Scientist: The target is a GIY-YIG catalytic domain-containing protein from Arthrobacter: MNDLKWTATAPASKAWKAMPFAPGIYKIYLTGALPKDANWPAELAPLKRGDLLYVGKATNLRSRAKHHAVQTSKSTLRRSLAAILGLQAQWHGKSAHPRLTDVDEEVLSAWIVANLGMAFAVVDDLEPVAALEDAMREELCPPLNRDGRTPEQLHVSEAAGASQRNALRDKG

The starting antibody Fv is: VH: EVKLEESGGGLVQPGGSMKLSCAASGFTFSDSEMDWVRQSPEKGLEWVAEIEDESLNYATNYAESVKGRFTISRDDSRSVVYLQMNNLKPEDTGIYYCTGGVFEYWGQGTTLTVSS VL: DIVLTQSPASLAVSLGQRATISCRASESENDGNGLLINWFQQKAGQPPKFLIYATSYLISGVPARFSGSGSGTDFSLIIHPVEEDDTAVYFCQQLLWDPVTFGGGTKLEIK

A model of the two together, with the target as the first chain:
């Protein structure tokens, strides 16, 4: 489509506040490392700095960035990372998705700031962006998206999902 | 239409106290961080305090120059944010703006003058 | 704290010409890497008005004659062509690193 002008954000806990209140596409990449005891499949290569982890689109970049930065119940990225990092899910109120304890939410948020980077591009229309997002997922195969993964990367989703399902089973 | 309307400014002696209020409408107040920013000819625009929404546990933060003397608070049921100012100093003189939506919305300001 | 230094303090520009306003961020523990700058316009007797997010993104409704650019520690607001309605003081701001800080302002006058 149009050439997108990507803007990288600083790895700061409040970086979501600097995001435009506008539709767009974004990508999330590794700037640090997973801990050695993370739930990462042994058959996959270790992640390295600069690896693309997630691609997304949003009708509101600021709201979506806030979800990823601080709200586990509204962020598939956070839920996947929580499972990979071994943080336990909890159910609260009417939420369709679990959250973490307040302490673990802060731990995850701090880890994200220390270990992830984000870039965004503002767009006028999300329809062409959906095709671009799909193409990026298929070409680059980011391991934390549900779509566009290689067969090897499906084990990441299965391991993360199994960890969360086991946590729910043990509690109920 | 977004509206932010500050009130409570005036003349006060050094060491005195004042409470500012800001009534908000036209946006989802409970999802917005709220800030106070002051302006004087000598210092220009100076951020004073913030209060987060419920998703960040209503956390507050303050400029070092006002920490311990000023208290920001909010009442989501009334869509109002407050600034309690104690032990006022002449350098606190200025126009105080209420802002919302991460500095997207601004009120007209209310003037505080700290002078003997 | 990240100190934002604007230059010039004031400038006078003829109608239709280009105005360039500079904002320079101090070095900090993070050296200003990834810093994003917002720009505000303040007309006499009015509160600040948001113009530009994230260094270069215009707020909806802001005329295309406004543009922002920069990276690292050096940022600019450009107004071209300048119109009479642009008489104002312009402020840069950063909010990524605590505390939120503003530049000292640049007064633009139309000759």
């Amino acid at each position: 489509m149009n050439d997108l002008k990507w803007t990288a954000t600083a790895p700061a806990s409040k970086a979501w506040k600097a995001m435009p209140f506008a539709p767009g596409i974004y990508k999330i990449y590794l700037t640090g490392a997973l801990p050695k005891d993370a739930n990462w499949p042994a058959e996959l290569a270790p992640l390295k700095r600069g690896d693309l982890l997630y691609v997304g689109k949003a009708t509101n970049l600021r709201s979506r960035a806030k979800h990823h930065a601080v709200q586990t119940s509204k962020s598939t990225l956070r839920r996947s990372l929580a499972a990979i990092l071994g943080l336990q899910a909890q159910w609260h109120g009417k939420s369709a998705h679990p959250r973490l304890t307040d302490v673990d939410e802060e731990v995850l948020s701090a880890w994200i700031v220390a270990n992830l980077g984000m870039a965004f591009a503002v767009v006028d229309d999300l329809e062409p962006v959906a095709a671009l997002e799909d193409a990026m997922r298929e070409e680059l195969c980011p391991p934390l998206n549900r779509d566009g993964r290689t067969p090897e990367q499906l084990h990441v989703s299965e391991a993360a999902g199994a960890s969360q399902r086991n946590a729910l089973r043990d509690k109920g | 239409e977004v509206k932010l309307e500050e009130s409570g400014g005036g003349l006060v002696q050094p060491g005195g106290s004042m409470k500012l209020s800001c009534a908000a409408s036209g946006f989802t107040f409970s999802d917005s961080e709220m800030d106070w920013v002051r302006q004087s000819p000598e210092k220009g625009l100076e951020w004073v305090a913030e209060i987060e929404d419920e998703s960040l546990n209503y956390a507050t933060n303050y400029a070092e120059s006002v920490k311990g003397r000023f208290t920001i608070s909010r009442d989501d049921s009334r869509s109002v944010v407050y600034l309690q100012m104690n032990n006022l100093k002449p350098e606190d003189t200025g126009i105080y703006y209420c802002t919302g939506g991460v500095f997207e919305y601004w009120g007209q300001g209310t003037t505080l003058t700290v002078s003997s | 704290d990240i100190v934002l230094t604007q230059s010039p303090a004031s400038l006078a520009v003829s109608l239709g010409q280009r105005a360039t306003i500079s904002c320079r961020a101090s070095e900090s523990e993070n050296d200003g890497n990834g810093l994003l700058i917002n720009w505000f316009q303040q007309k006499a007797g009015q509160p600040p008005k948001f113009l530009i997010y994230a260094t270069s993104y215009l707020i909806s409704g802001v005329p295309a004659r406004f543009s922002g650019s920069g990276s690292g520690t050096d940022f600019s607001l450009i107004i071209h062509p300048v119109e009479e309605d642009d008489t104002a003081v312009y402020f840069c701001q950063q909010l990524l690193w605590d505390p939120v800080t503003f530049g000292g302002g640049t007064k633009l006058e139309i000759k």

How does it sit?

Colleague: All structures and outcomes here are computed, not measured. I number sequentially along the heavy chain (HC), light chain (LC) and target. HC E33, E50 and E52 form salt bridges with target K17, HC E50 and LC D98 with target K14, and HC D53 with target K66. HC L56 rests on target W16 and V70, while LC CDR-L3 covers an alanine-rich stretch from target A10 to A18.

Scientist: LC L96 lies against target A15. I'm worried L96->I might wreck binding. Should I be?

Colleague: No, predicted binding stays about the same. Isoleucine touches target A15 and A18, while HC G101 loses a backbone hydrogen bond to target R62. The changes may offset each other.

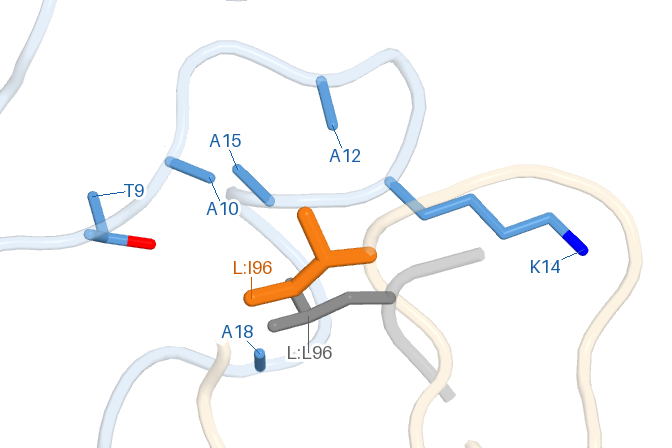
LC L96->I near target A15 and A18, with the old side chain gray, the new one orange and target residues blue. Only one of the repeated predictions is pictured each time, with dashes for its possible hydrogen bonds; the discussion ignores those that don't recur across predictions.

Scientist: HC E52 pairs with target K17. Would E52->D be a gain or a loss?

Colleague: A large predicted loss, and the model cannot place this candidate reliably. Aspartate keeps the charge but is a carbon shorter, so reach probably matters.

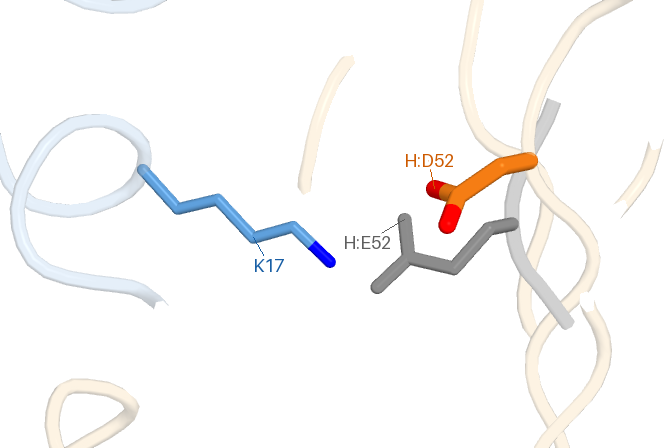
HC E52->D beside target K17.

Scientist: LC G32, in CDR-L1, makes no consistent target contact. Predict which way G32->L shifts affinity.

Colleague: Upward; affinity likely rises, and this candidate becomes the parent. Leucine makes no consistent contact either, so the interface doesn't explain the gain. Replacing a flexible glycine might steady the loop.

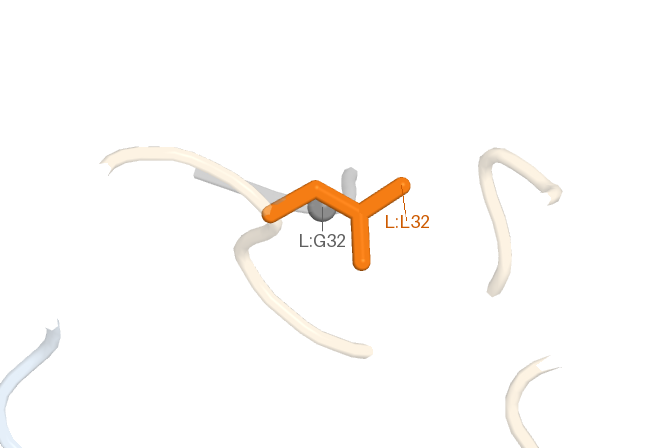
LC G32->L, with no target residue close enough to draw.

Scientist: LC S56 hydrogen-bonds to target K5. Should I worry about S56->A?

Colleague: No, it seems to leave predicted binding alone, and the parent stays. Alanine lacks the hydroxyl and loses the contact, suggesting that bond contributes little.

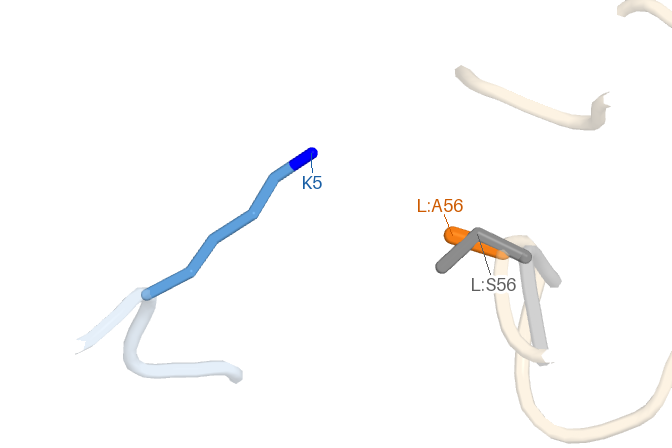
LC S56->A beside target K5.

Scientist: LC Y57 packs against target F120 and V122. Is Y57->K a gain or a loss?

Colleague: A large loss in the prediction, with no dependable pose. Those hydrophobic strand residues probably suit an aromatic ring better than a flexible, charged chain.

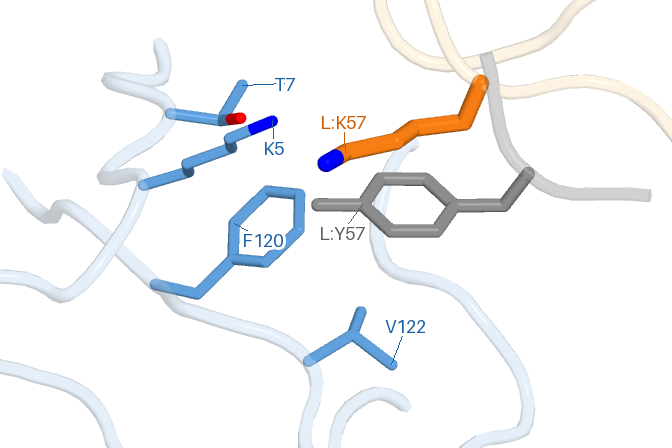
LC Y57->K near target K5, T7, F120 and V122.

Scientist: HC D53 forms a salt bridge with target K66. Where does D53->N send affinity?

Colleague: Sharply downward, the model predicts, and the pose becomes uncertain. Asparagine is similar in size but neutral, so the charge appears to be what counts.

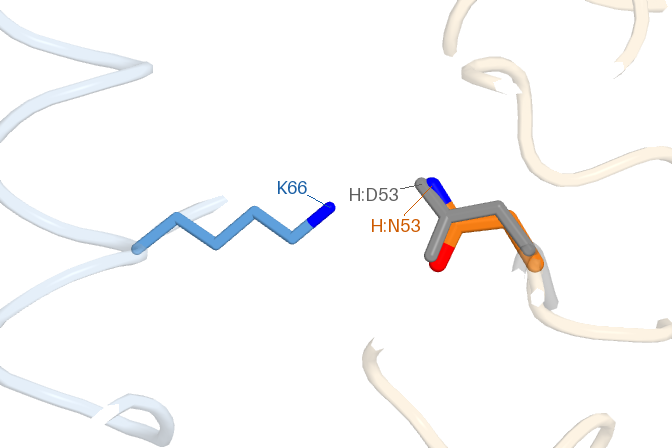
HC D53->N beside target K66.

Scientist: HC V102, in CDR-H3, only grazes target K17 and R62 in this parent. Could V102->A hurt?

Colleague: Yes, binding is predicted to worsen. Alanine grazes the same residues, so the contacts reveal little. Valine's branched, nonpolar shape may fill the space or support the loop better.

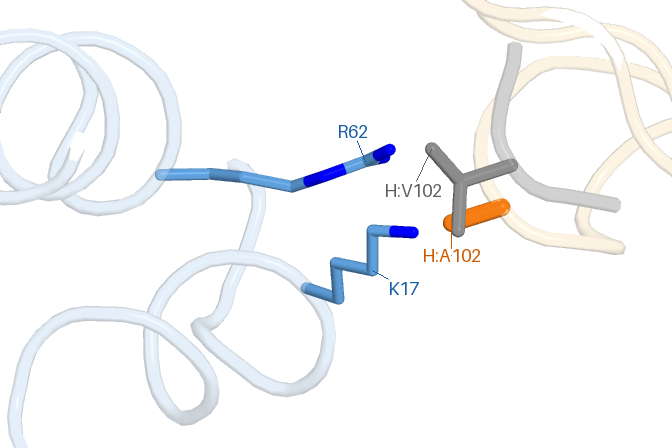
HC V102->A near target K17 and R62.

Scientist: HC E104 leans on target F21. Would E104->K be a gain or a loss?

Colleague: A predicted loss. Lysine finds no lasting contact, although HC V102 now packs against target K17. A positive charge near target R62 is plausibly unwelcome.

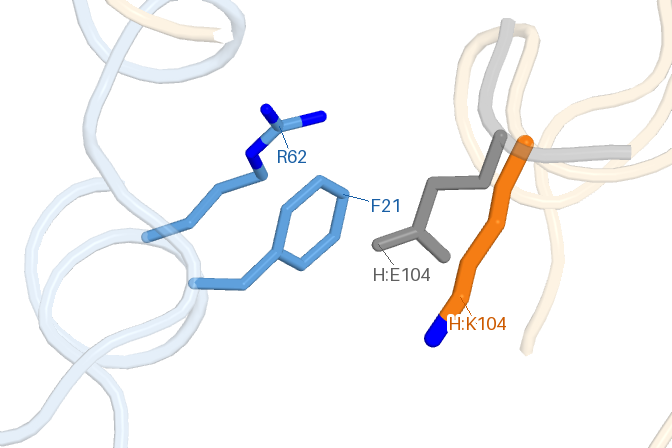
HC E104->K near target F21 and R62.

Scientist: HC E52 still pairs with target K17. Which way does E52->D shift affinity now that the parent has LC L32?

Colleague: Downward; affinity likely drops, though less severely than before. Aspartate does form the salt bridge here, but perhaps with poorer geometry than the longer glutamate.

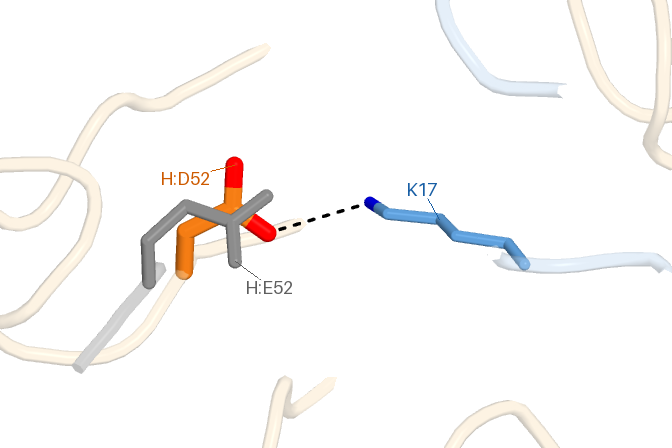
HC E52->D beside target K17.

Scientist: LC L96 now touches target A10, A12 and A15. I'm worried L96->T might spoil binding. Should I be?

Colleague: No, the prediction hardly moves, and the parent stays. Threonine keeps only target A15. With isoleucine also tolerated, the exact packing here seems unimportant.

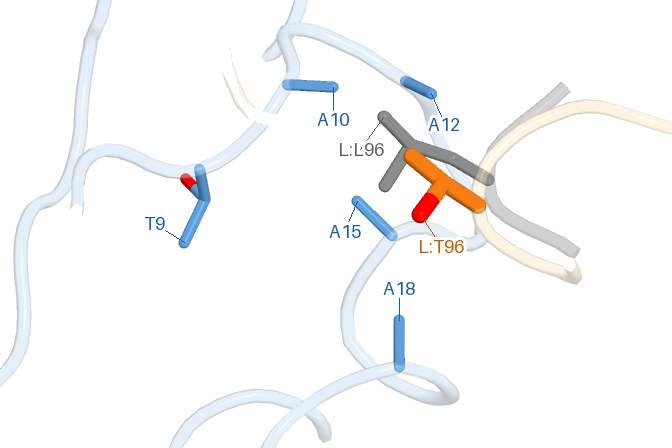
LC L96->T near target A10, A12 and A15.

Scientist: LC A54, in CDR-L2, brushes target A18, P20 and F120. Gain or loss for A54->L?

Colleague: A large computed loss, without a trustworthy pose. There is probably room for a methyl group between those residues, but not for leucine.

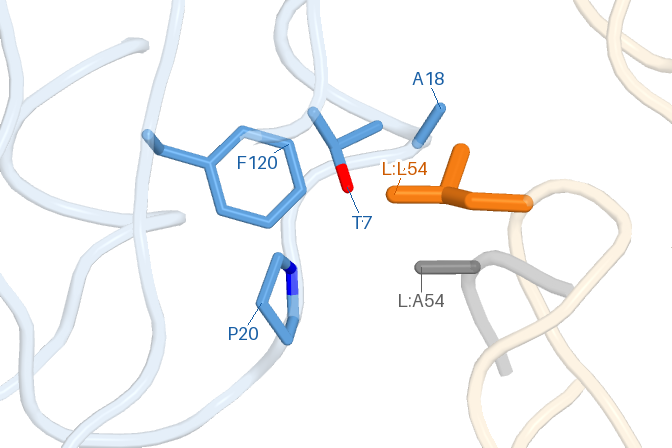
LC A54->L near target A18, P20 and F120.

Scientist: Back to HC E104, against target F21. Predict the direction for E104->D.

Colleague: Upward; affinity likely rises, making this the parent. Aspartate forms a salt bridge with target R62. LC A54 also settles against target P20 and LC Y57 hydrogen-bonds to the target K5 backbone, while HC G101 loses its bond to target R62. The shorter acid seems better placed for the arginine, whose charge would also explain the lysine result.

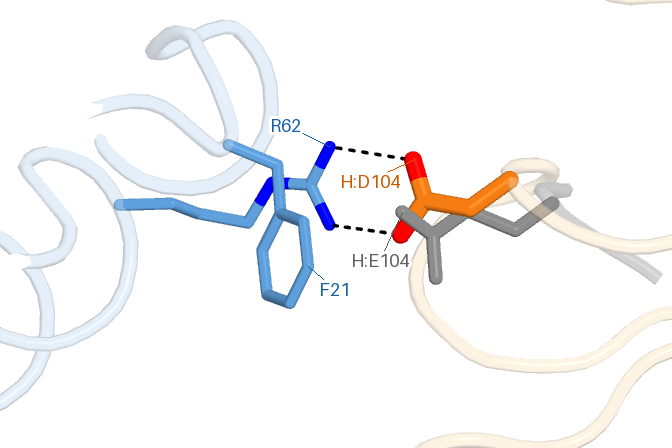
HC E104->D near target F21 and R62.

Scientist: HC V102 now rests against target R62. Might V102->N damage binding?

Colleague: Yes, predicted binding worsens greatly, and no reliable pose emerges. Together with alanine, this suggests the position needs both valine's bulk and its nonpolar character.

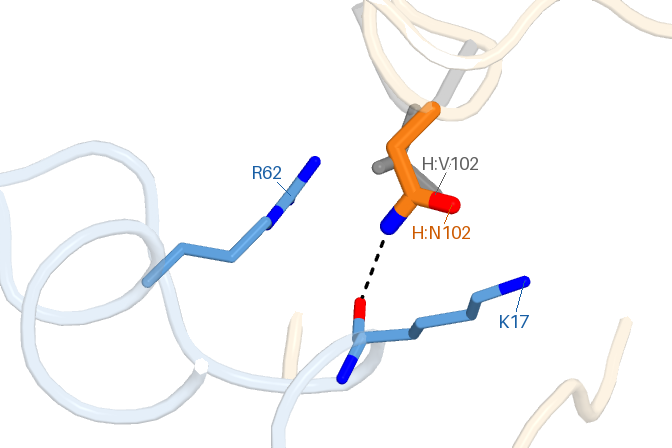
HC V102->N near target K17 and R62.

Scientist: LC V100, in CDR-L3, has no regular target contact. Is V100->I a gain or a loss?

Colleague: Neither one, as modelled, so we keep the parent. Isoleucine just brushes target K14, probably too lightly to matter.

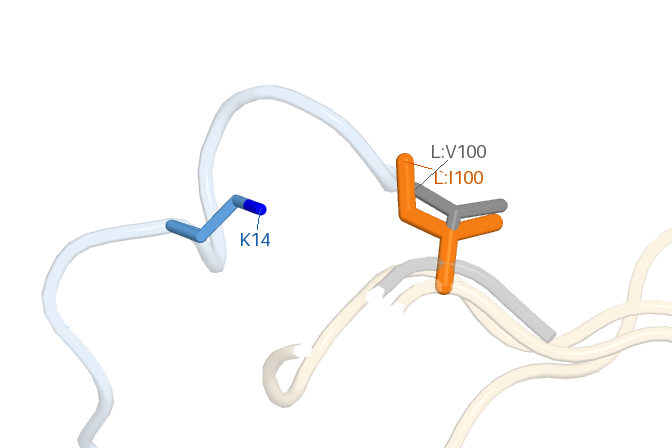
LC V100->I beside target K14.

Scientist: LC W97 lies on target A12. Which way does W97->V move affinity?

Colleague: Downward; affinity likely drops. Valine makes no sustained contact, presumably because it cannot span the distance that tryptophan's broad ring does.

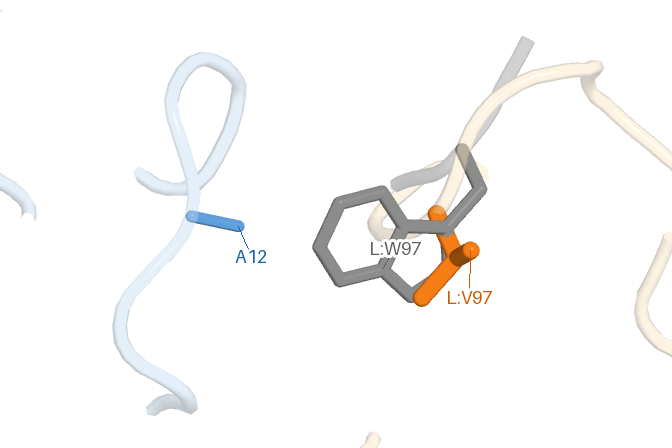
LC W97->V beside target A12.

Scientist: HC L56 packs against target W16, K66 and V70. Should L56->Y worry me?

Colleague: Yes, binding is predicted to worsen a great deal. Yet tyrosine keeps those contacts and hydrogen-bonds to target W16, while HC S55 gains packing on target Q71 and HC V102 on target W16. The contacts don't account for the loss; the larger ring may strain the fit.

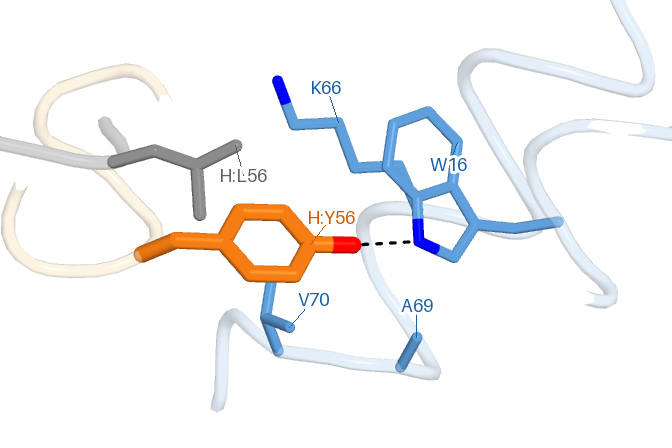
HC L56->Y near target W16, K66, A69 and V70.

Scientist: LC N33, in CDR-L1, skims target A10 and P11. Would N33->L be a gain or a loss?

Colleague: A predicted gain, and it becomes the parent. Leucine packs against target T9, A10, P11 and T31. Beside it, LC L32 now reaches target T31 and R49, and LC D31 forms a salt bridge with that arginine. The bridge from HC E50 to target K14 is lost, along with LC A54's packing on target P20 and an LC S56 hydrogen bond to target K5. A nonpolar side chain probably suits this patch of methyl groups and proline, drawing the loop onto the target.

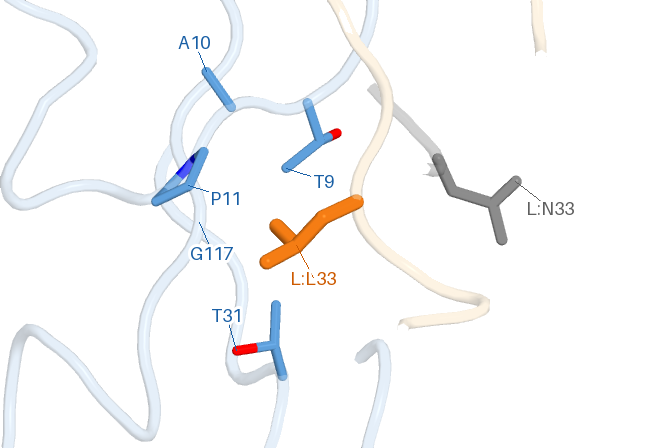
LC N33->L near target T9, A10, P11, T31 and G117, with the old binder laid onto the new pose.

Scientist: Which design comes out best overall?

Colleague: That one, carrying LC G32->L + HC E104->D + LC N33->L. It is predicted to bind far better than the start, and its modelled interface is confident: VH: EVKLEESGGGLVQPGGSMKLSCAASGFTFSDSEMDWVRQSPEKGLEWVAEIEDESLNYATNYAESVKGRFTISRDDSRSVVYLQMNNLKPEDTGIYYCTGGVFDYWGQGTTLTVSS VL: DIVLTQSPASLAVSLGQRATISCRASESENDLLGLLINWFQQKAGQPPKFLIYATSYLISGVPARFSGSGSGTDFSLIIHPVEEDDTAVYFCQQLLWDPVTFGGGTKLEIK

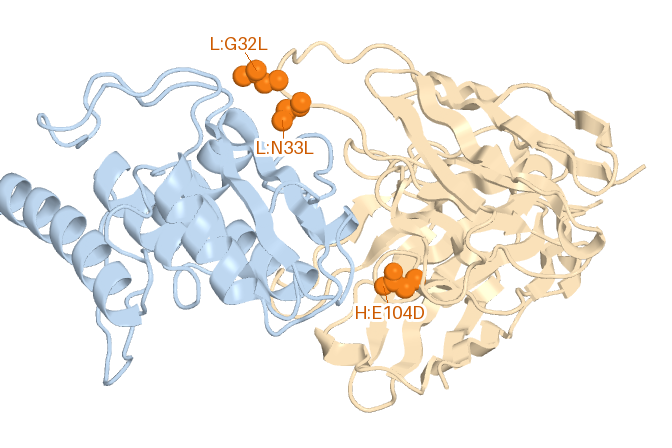
The whole final complex, with the target pale blue, the binder pale orange and side chains that differ from the start as orange spheres.

Scientist: So what does this target want from a binder?

Colleague: The predictions favor acids of the right length facing its basic residues: glutamate at HC 52 for target K17, and aspartate at HC 53 for target K66 and at HC 104 for target R62. HC E33 and E50 and LC D31 and D98 add salt bridges, though no swap probes them.

They also favor well-fitted hydrophobic packing: leucines at LC 32 and 33 along the target's loops, tyrosine at LC 57 by target V122, tryptophan at LC 97, valine at HC 102 and leucine at HC 56. LC 56, 96 and 100 tolerate the modest swaps tried.

They argue against shortening HC E52, neutralizing HC D53, placing lysine at HC 104 or LC 57, shrinking LC W97, and making HC V102 smaller or polar. Extra bulk at LC 54 or HC 56 is disfavored too, even when, as at HC 56, it adds contacts.